Scientist: A tryptophan sits on a helix at this site, among leucines, a tyrosine and several charged side chains. The target is a bacterial NadR/Ttd14 AAA domain-containing protein: MRLLRVAIIGPESTGKTTLARDLANAYGTTWVHEYSREYLEGLGRPYEERDLAEIARGQIAAEKETTKTADRILFADTNLWVIKIWSEVKYGRCDPFIEEQLHAHRYDLTLLTAADLPWVPDPLRELPDDAARRDLFATYHRCLQEAGVVPSVVRGTGSSRLQSALEAVAKLLDANPCDGE

Our first reference, the design to beat, is this 73-residue minibinder: MVILRLLSREGDIRVYLVEIREPGEPPVYLTIIVRGKDIIEVLDRNGEPLNPHERRVWARYAFYIHFLVAREQ

Computed backbone of the complex, before any changes:
């Protein structure tokens, strides 16, 4: 009997944290918080390349600790994909430790959250922040596809976003029935 | 929402005012000093060290702000 792992990733302000919490509540289990927030808040200086490996170590430890109280399924608000993408964007490379951990620790489902933006933007009216979030979403999607990870894209807001995610998780659970039940 | 406003540019050094807006919260303003793609300083709007609230907001948006800076080149 194995624990199923679901990652929620996506641009800022796409509701990842709320979704992770709501999914955990819906399935009577727990969720992993994004460790980078704690690390960066306490850092006292701008982060450097070496800090990304430390954030990755902290995220892995947080997931391991949270696994102890999870029941059948675990939801992670972010994962090492985010750290890899940020490392490559900033430094043009990624620490081998992060690459190794991505290879060794797989998720059963990856949910990629999209900003609630028009599919085809109006170039005369699109705000720079919205354009940046669209571009970042495309960067996540491309990086996952290049690594052979096919995400379930989650769109919308509020209850429709949660409903879309619940449908994807239900399919995962149907494909992985619990033994002895 | 995050808005970058270029305050000055000299060589490969740029200074931005960063406005961070969250629903139900007052805006937070940071000053960042950038060399190339690297954020080398993060300060409040007066050029002083961040208070605890500003540090938490910075920690939440640091990766995204870096992405925005890279786009501004």
């Amino acid at each position: 009997m194995r624990l199923l792992r679901v990652a929620i990733i996506g641009p800022e302000s796409t509701g990842k944290t709320t979704l992770a919490r709501d999914l955990a509540n819906a399935y009577g289990t727990t969720w992993v918080h994004e460790y980078s927030r704690e690390y960066l808040e306490g850092l006292g200086r701008p982060y450097e390349e070496r800090d990304l490996a430390e954030i990755a170590r902290g995220q892995i430890a947080a997931e391991k600790e949270t696994t102890k109280t999870a029941d059948r399924i675990l939801f992670a608000d972010t994962n090492l994909w985010v750290i890899k993408i940020w490392s490559e964007v900033k430094y043009g490379r990624c620490d081998p430790f992060i690459e190794e951990q991505l290879h060794a620790h797989r998720y059963d489902l990856t949910l990629l959250t999209a900003a609630d933006l028009p599919w085809v933007p109006d170039p005369l009216r699109e705000l720079p922040d919205d354009a940046a979030r669209r571009d970042l979403f495309a960067t996540y999607h491309r990086c996952l596809q290049e690594a052979g990870v096919v995400p379930s894209v989650v769109r919308g807001t509020g209850s429709s976003r949660l409903q879309s995610a619940l449908e994807a998780v239900a399919k995962l659970l149907d494909a992985n029935p619990c033994d002895g039940e | 929402m995050v808005i970058l406003r270029l305050l000055s540019r000299e060589g490969d050094i740029r200074v931005y005012l960063v406005e961070i807006r969250e629903p139900g919260e007052p805006p937070v303003y940071l000053t960042i000093i950038v060399r190339g793609k690297d954020i080398i300083e993060v300060l409040d709007r007066n050029g002083e060290p961040l208070n605890p609230h500003e540090r938490r907001v910075w920690a939440r948006y640091a990766f995204y702000i870096h992405f925005l800076v890279a786009r501004e080149q």

Colleague: Bear in mind that every structure and outcome here is computed, a plausible estimate rather than a measurement.

Scientist: Quick sanity check on Arg55→His/Arg56→Lys in the binder's helix. Arg55 grazes the target's Glu41, and Arg56 forms a salt bridge with it. Gain, loss, or wash?

Colleague: A large predicted loss. The design has no reliable placement on the target, so there are no contacts to explain it, and neither mutation can be blamed alone.

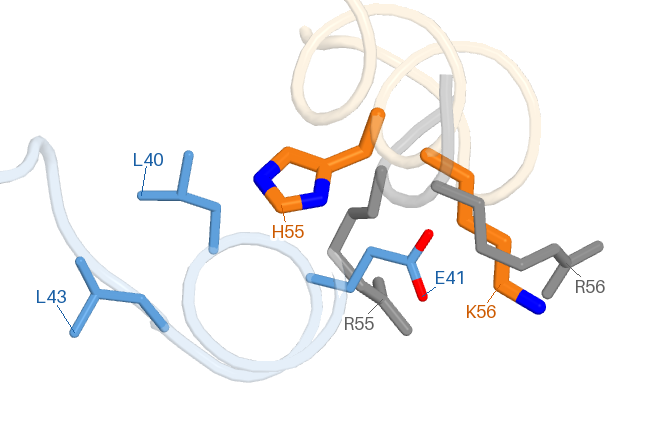
Arg55→His/Arg56→Lys near the target's Leu40, Glu41 and Leu43, with old side chains gray, new ones orange and target residues blue. Dashes in these pictures mark polar contacts in a single prediction; a bond that most other predictions lack is treated as absent in the text.

Scientist: The binder has its own Glu41, on a strand, brushing the target's Pro46. How would you characterise the impact of Glu41→Tyr on the bound state?

Colleague: It is predicted to be essentially unaltered. Tyrosine also just brushes Pro46, so this position seems peripheral.

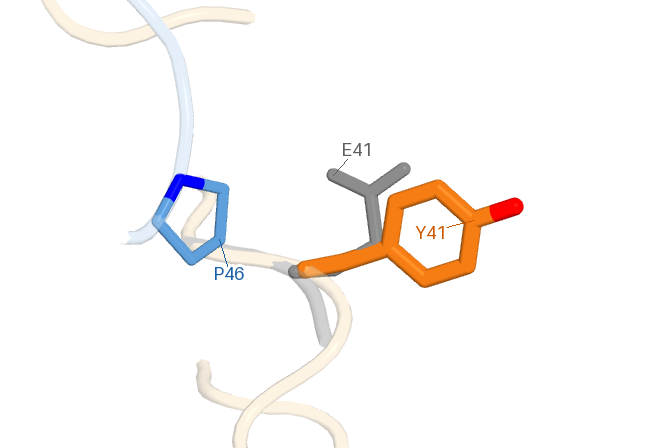
The binder's Glu41→Tyr beside the target's Pro46.

Scientist: Does Asp38→Glu/Phe67→Tyr push affinity up or down? Asp38, on a strand, hardly reaches the target's Lys90. Phe67, on the helix, rests against the target's Trp86, Ala132, Asp135 and Leu136.

Colleague: Neither direction, the prediction suggests. The longer Glu38 forms a salt bridge with Lys90. Tyr67 keeps Ala132 and Leu136, adds Val89 and a hydrogen bond to the Leu136 backbone, but leaves Trp86 and Asp135. Those trades may cancel.

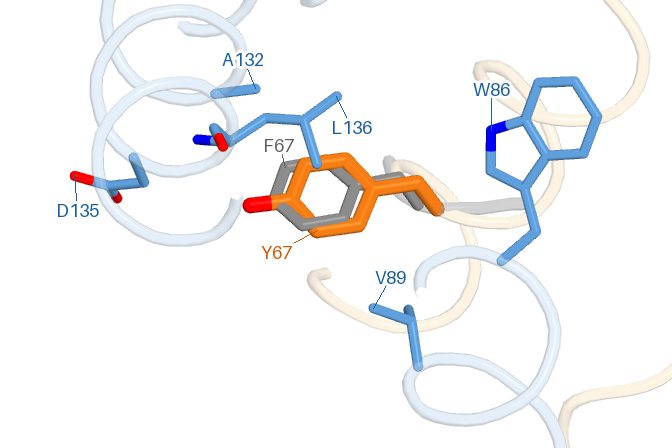
Phe67→Tyr among the target's Trp86, Val89, Ala132, Asp135 and Leu136.

Scientist: Tyr64, on the helix, lies against the target's Glu12, Asp129, Ala132, Arg133 and Leu136, and hydrogen-bonds to Asp129's side chain and backbone. Is Tyr64→Asn a gain, loss, or wash?

Colleague: A heavy predicted loss, with no dependable bound arrangement. Asparagine can form hydrogen bonds, but is probably too small to cover the surface the ring spans.

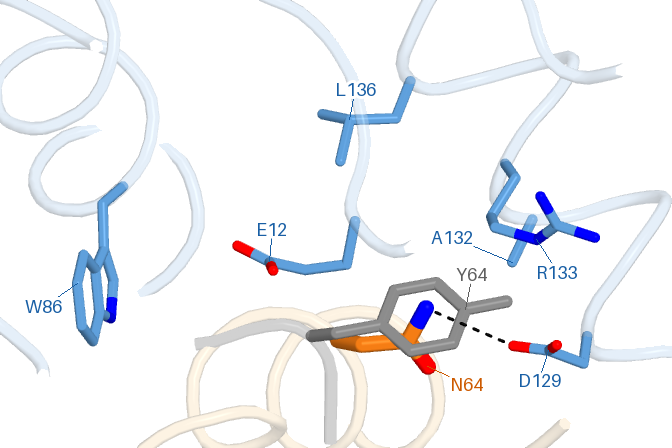
Tyr64→Asn with the target's Glu12, Trp86, Asp129, Ala132, Arg133 and Leu136.

Scientist: What does Ile40→Gly/Phe63→Tyr do to the bound state? The binder's Ile40 skims the target's Pro46 from a strand, while helical Phe63 nestles among the target's Ser36, Leu40, Tyr47, Leu52 and Trp86.

Colleague: It is predicted to be destabilised. Both positions keep their contacts, and the binder's Arg55 even gains a hydrogen bond to the target's Glu41 backbone, so contacts don't explain it. A hydroxyl may suit that greasy pocket poorly, or glycine may loosen the strand.

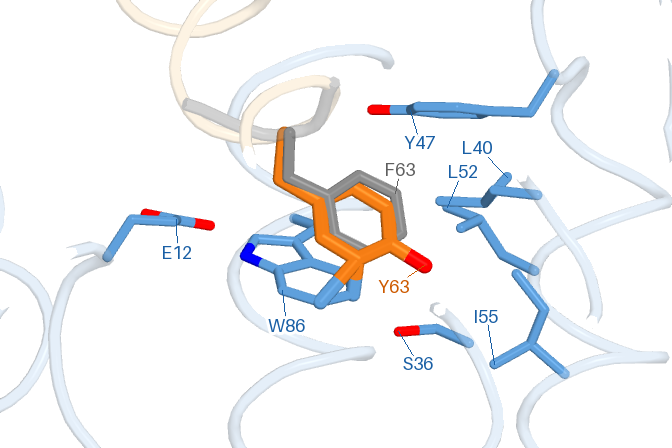
Phe63→Tyr amid target residues including Ser36, Leu40, Tyr47, Leu52 and Trp86.

Scientist: I'd welcome your opinion on whether Asn51→Ser moves affinity up or down. Asn51 is in a binder loop with no lasting target contact.

Colleague: Predicted affinity stays about level. Serine makes no lasting contact either. The binder's Phe63 does trade the target's Leu40, Tyr47 and Leu52 for Ile85 and Leu136, without apparent benefit.

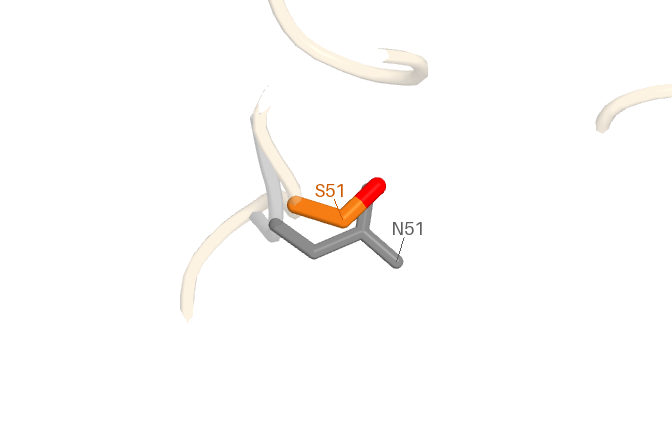
Asn51→Ser, with no target residue near enough to draw.

Scientist: Gain, loss, or wash for Val2→Ile/His66→Asp? Val2, on the first strand, has a backbone hydrogen bond to the target's Asp129. His66, on the helix, leans on the target's Val89 and Lys90.

Colleague: A predicted gain, and this becomes the reference. Ile2 only grazes Asp129, while Asp66 forms a salt bridge with Lys90 and a hydrogen bond to the target's Tyr47. A carboxylate suits those two partners, making it the likelier cause, though the mutations come together.

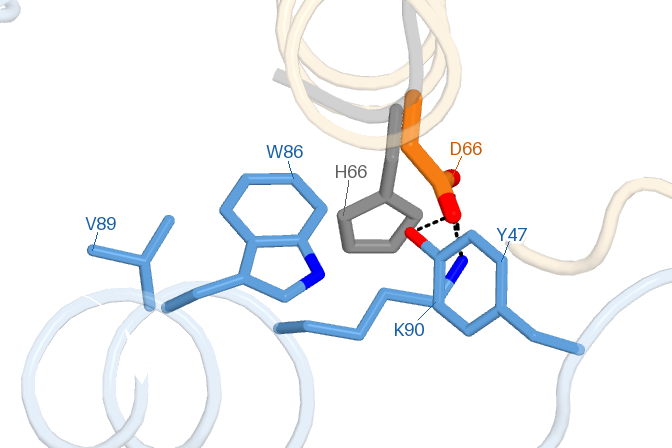
His66→Asp with the target's Tyr47, Trp86, Val89 and Lys90.

Scientist: How does the bound state respond to Ala62→Ile/Phe67→Ile, both on the helix? Ala62 touches the target's Tyr47, and Phe67 now contacts Trp86, Val89, Ala132, Asp135 and Leu136.

Colleague: It is strongly destabilised in the prediction, and no convincing complex emerges. Isoleucine could crowd Tyr47 at position 62, or fail to replace the broad ring at 67. Its branching near the backbone also suits helices less well than alanine.

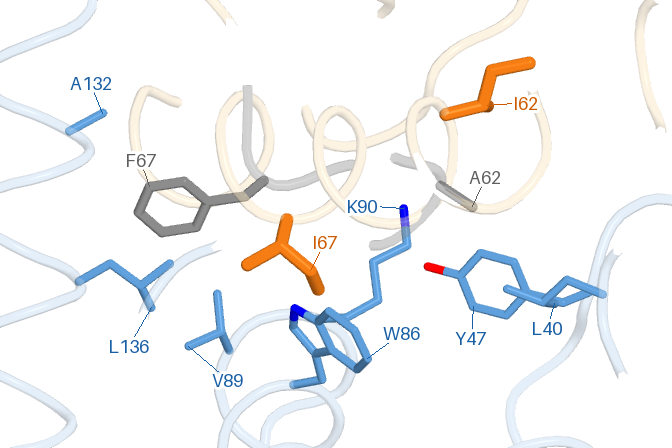
Ala62→Ile/Phe67→Ile near target residues including Tyr47, Trp86, Val89 and Leu136.

Scientist: Up or down with Phe63→His/Tyr64→Trp? Phe63 sits in the target's pocket around Leu40, Leu52 and Trp86, and Tyr64 spans the patch around Asp129.

Colleague: Far down, by prediction. His63 retains only Trp86. Trp64 keeps tyrosine's packing partners and one hydrogen bond to Asp129, losing the one to its backbone. I suspect the smaller, more polar histidine underfills the pocket, but tryptophan may contribute.

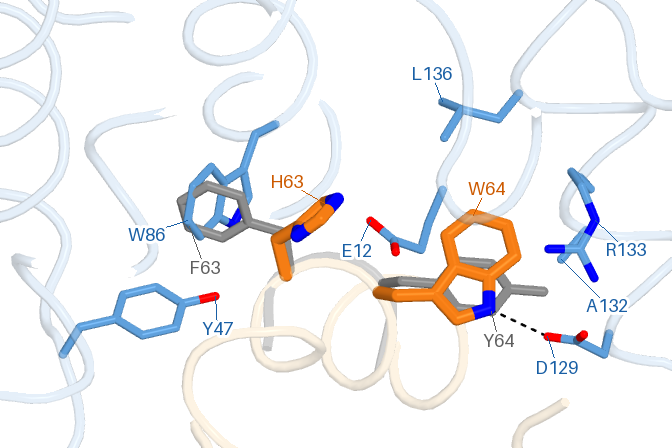
Phe63→His/Tyr64→Trp with target residues including Tyr47, Trp86, Asp129 and Arg133.

Scientist: A quick check on Ala70→Leu, at a helix position with no persistent target contact: gain, loss, or wash?

Colleague: A predicted gain, giving a new reference. Leucine reaches the target's Trp86 and Lys90, and the binder's Lys37 picks up a hydrogen bond to the Lys90 backbone. The larger side chain probably covers nonpolar surface that alanine leaves open.

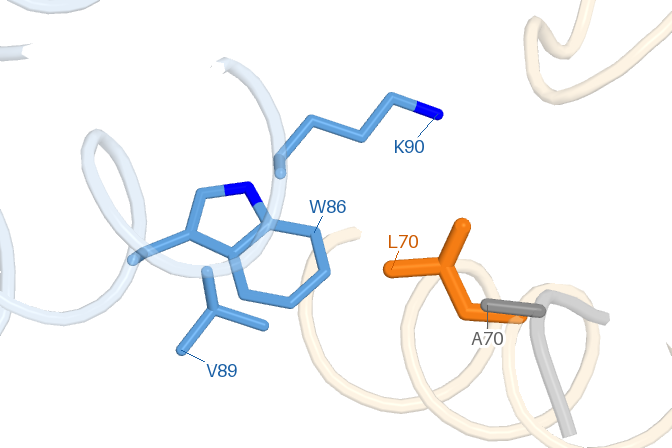
Ala70→Leu beside the target's Trp86, Val89 and Lys90.

Scientist: How would you describe the bound state with Lys37→Glu/Tyr64→Phe? The binder's Lys37, in a loop, makes backbone hydrogen bonds with the target's Lys90. Tyr64 still hydrogen-bonds to the target's Asp129.

Colleague: It is predicted to be stabilised, so both mutations join the reference. Glu37 keeps one backbone bond and may suit the positive Lys90 better. Phe64 gives up its hydrogen bonds and the Leu136 contact but keeps its other packing. Meanwhile the binder's Ile2 bonds to Asp129 through its backbone, and Leu68 packs there as Met1 lets go. Credit is unclear, but the hydroxyl looks dispensable.

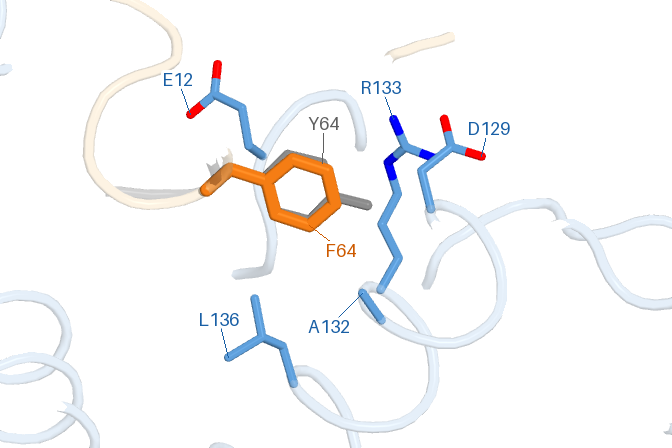
Tyr64→Phe with the target's Glu12, Asp129, Ala132, Arg133 and Leu136.

Scientist: Which way does Ile40→Val/Phe63→Arg push affinity? The binder's Ile40 just reaches the target's Pro46, and Phe63 contacts the target's Leu40, Tyr47, Leu52 and Trp86.

Colleague: Sharply down, the prediction says. Val40 still skims Pro46. Arg63 forms salt bridges with the target's Glu12 and Glu34 and touches Val82 and Trp86, but abandons the other pocket residues and nears the target's positive Lys16. The binder's Asp66, Phe67 and Leu70 all lose Trp86. The salt bridges seemingly cannot repay that packing.

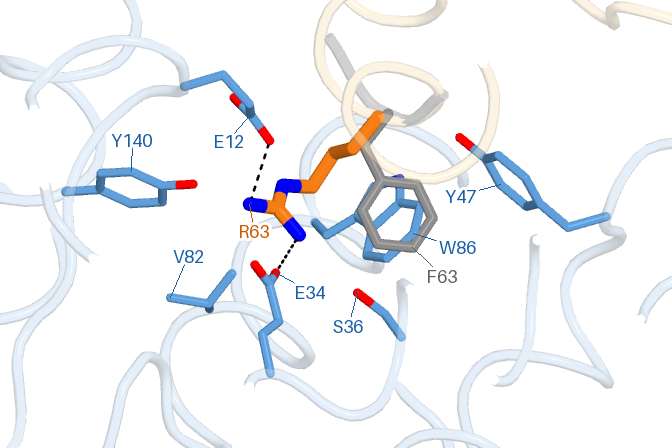
Phe63→Arg with target residues including Glu12, Glu34, Tyr47, Val82 and Trp86.

Scientist: Is the binder's Glu41→Tyr/Ala59→Lys a gain, loss, or wash? Its Glu41 brushes the target's Pro46, while helical Ala59 fits against the target's Arg37, Leu40 and Glu41.

Colleague: A large predicted loss. Tyr41 brushes Pro46 as before. Lys59 forms a salt bridge with the target's Glu41 but loses Leu40, while the binder's Arg56 loses that glutamate and Arg60 loses Arg37. Since Glu41→Tyr alone is neutral in the starting design, lysine's bulk is the likely problem.

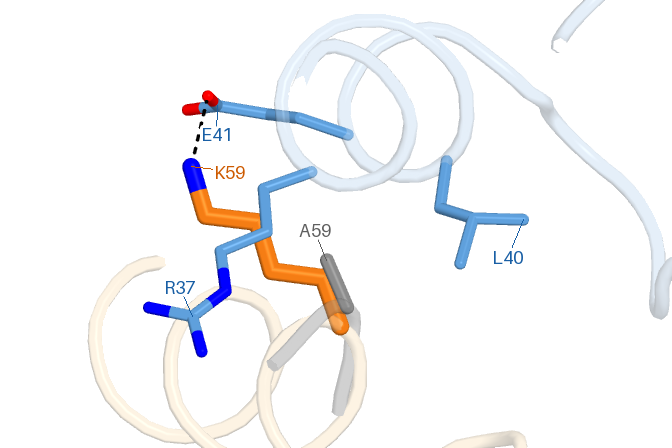
Ala59→Lys against the target's Arg37, Leu40 and Glu41.

Scientist: What is the impact of Arg56→Asn/Tyr61→Phe on the bound state? On the helix, Arg56 has its salt bridge to the target's Glu41, and Tyr61 rests on the target's Glu12.

Colleague: Little change is predicted. Asn56 scarcely reaches Glu41, and Phe61 only brushes the target's Glu12 and Ser13. The salt bridge thus appears expendable, so its loss alone is unlikely to explain the Arg55→His/Arg56→Lys result.

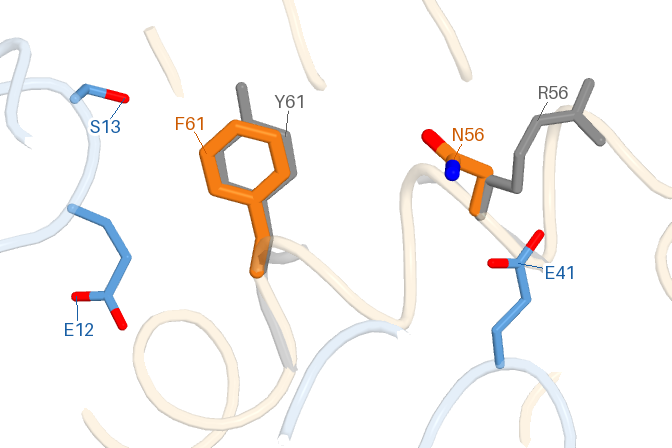
Arg56→Asn/Tyr61→Phe near the target's Glu12, Ser13 and Glu41.

Scientist: Does Ala59→Gln send affinity up or down? Again, the alanine meets the target's Arg37, Leu40 and Glu41.

Colleague: Predicted affinity falls steeply. Gln59 hydrogen-bonds to the Leu40 backbone but leaves Arg37, and the binder's Arg56 and Arg60 lose their partners, just as with lysine. Either long side chain probably props the helix away from the target.

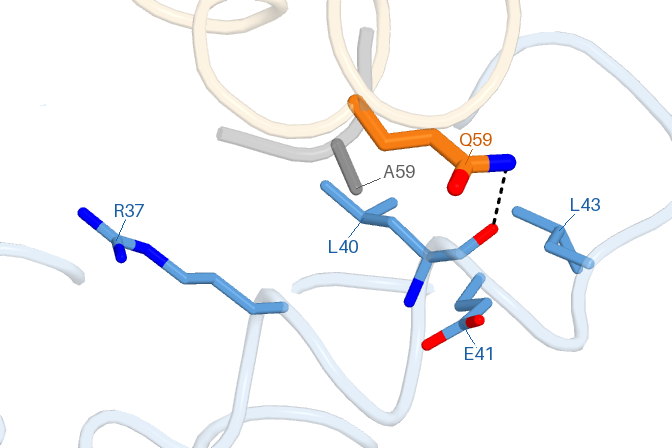
Ala59→Gln with the target's Arg37, Leu40, Glu41 and Leu43.

Scientist: Arg60, on the helix, lies against the target's Arg37, positive beside positive. Gain, loss, or wash for Arg60→Trp?

Colleague: A predicted loss. Trp60 removes the like-charge pairing and packs against the target's Thr17 and Arg37, but the binder's Leu70 loses Trp86. Perhaps the bulky ring shifts the helix.

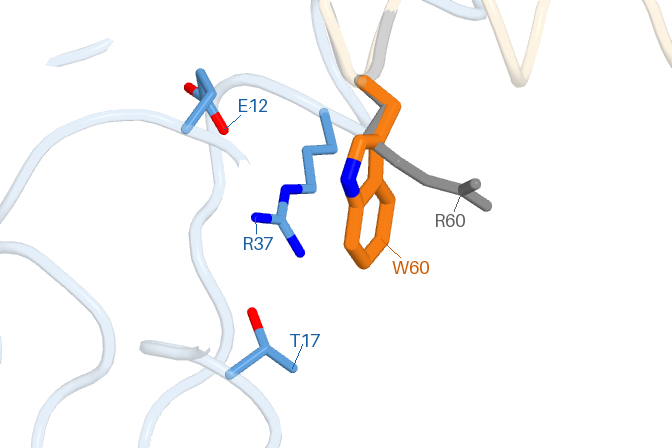
Arg60→Trp near the target's Glu12, Thr17 and Arg37.

Scientist: Which design comes out best overall?

Colleague: The one carrying Val2→Ile/Lys37→Glu/Tyr64→Phe/His66→Asp/Ala70→Leu. It is predicted to bind far better than the start, with a confidently modelled interface: MIILRLLSREGDIRVYLVEIREPGEPPVYLTIIVRGEDIIEVLDRNGEPLNPHERRVWARYAFFIDFLVLREQ

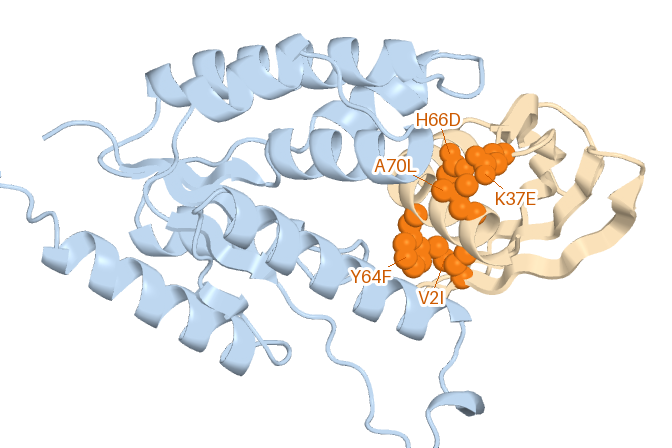
The final complex, with the target pale blue, the binder pale orange and side chains differing from the start as orange spheres.

Scientist: So what does this target want from a binder?

Colleague: The predictions favor a helix with nonpolar side chains gathered around the target's Trp86. On the binder, that means phenylalanine at 63 for the Leu40, Tyr47 and Leu52 pocket, an aromatic ring at 67, and leucine at 70. Position 64 wants a ring across Asp129, Ala132 and Arg133, and phenylalanine suffices. Acidic residues near the target's Lys90, at 66 and possibly 37, look helpful, though neither is tested alone. Alanine is favored at 59, and tentatively at 62.

The predictions argue against long side chains at 59, asparagine at 64, tryptophan at 60 and, from paired mutations only, polar or charged replacements at 63. Here, a new salt bridge or hydrogen bond seems a poor trade for close packing.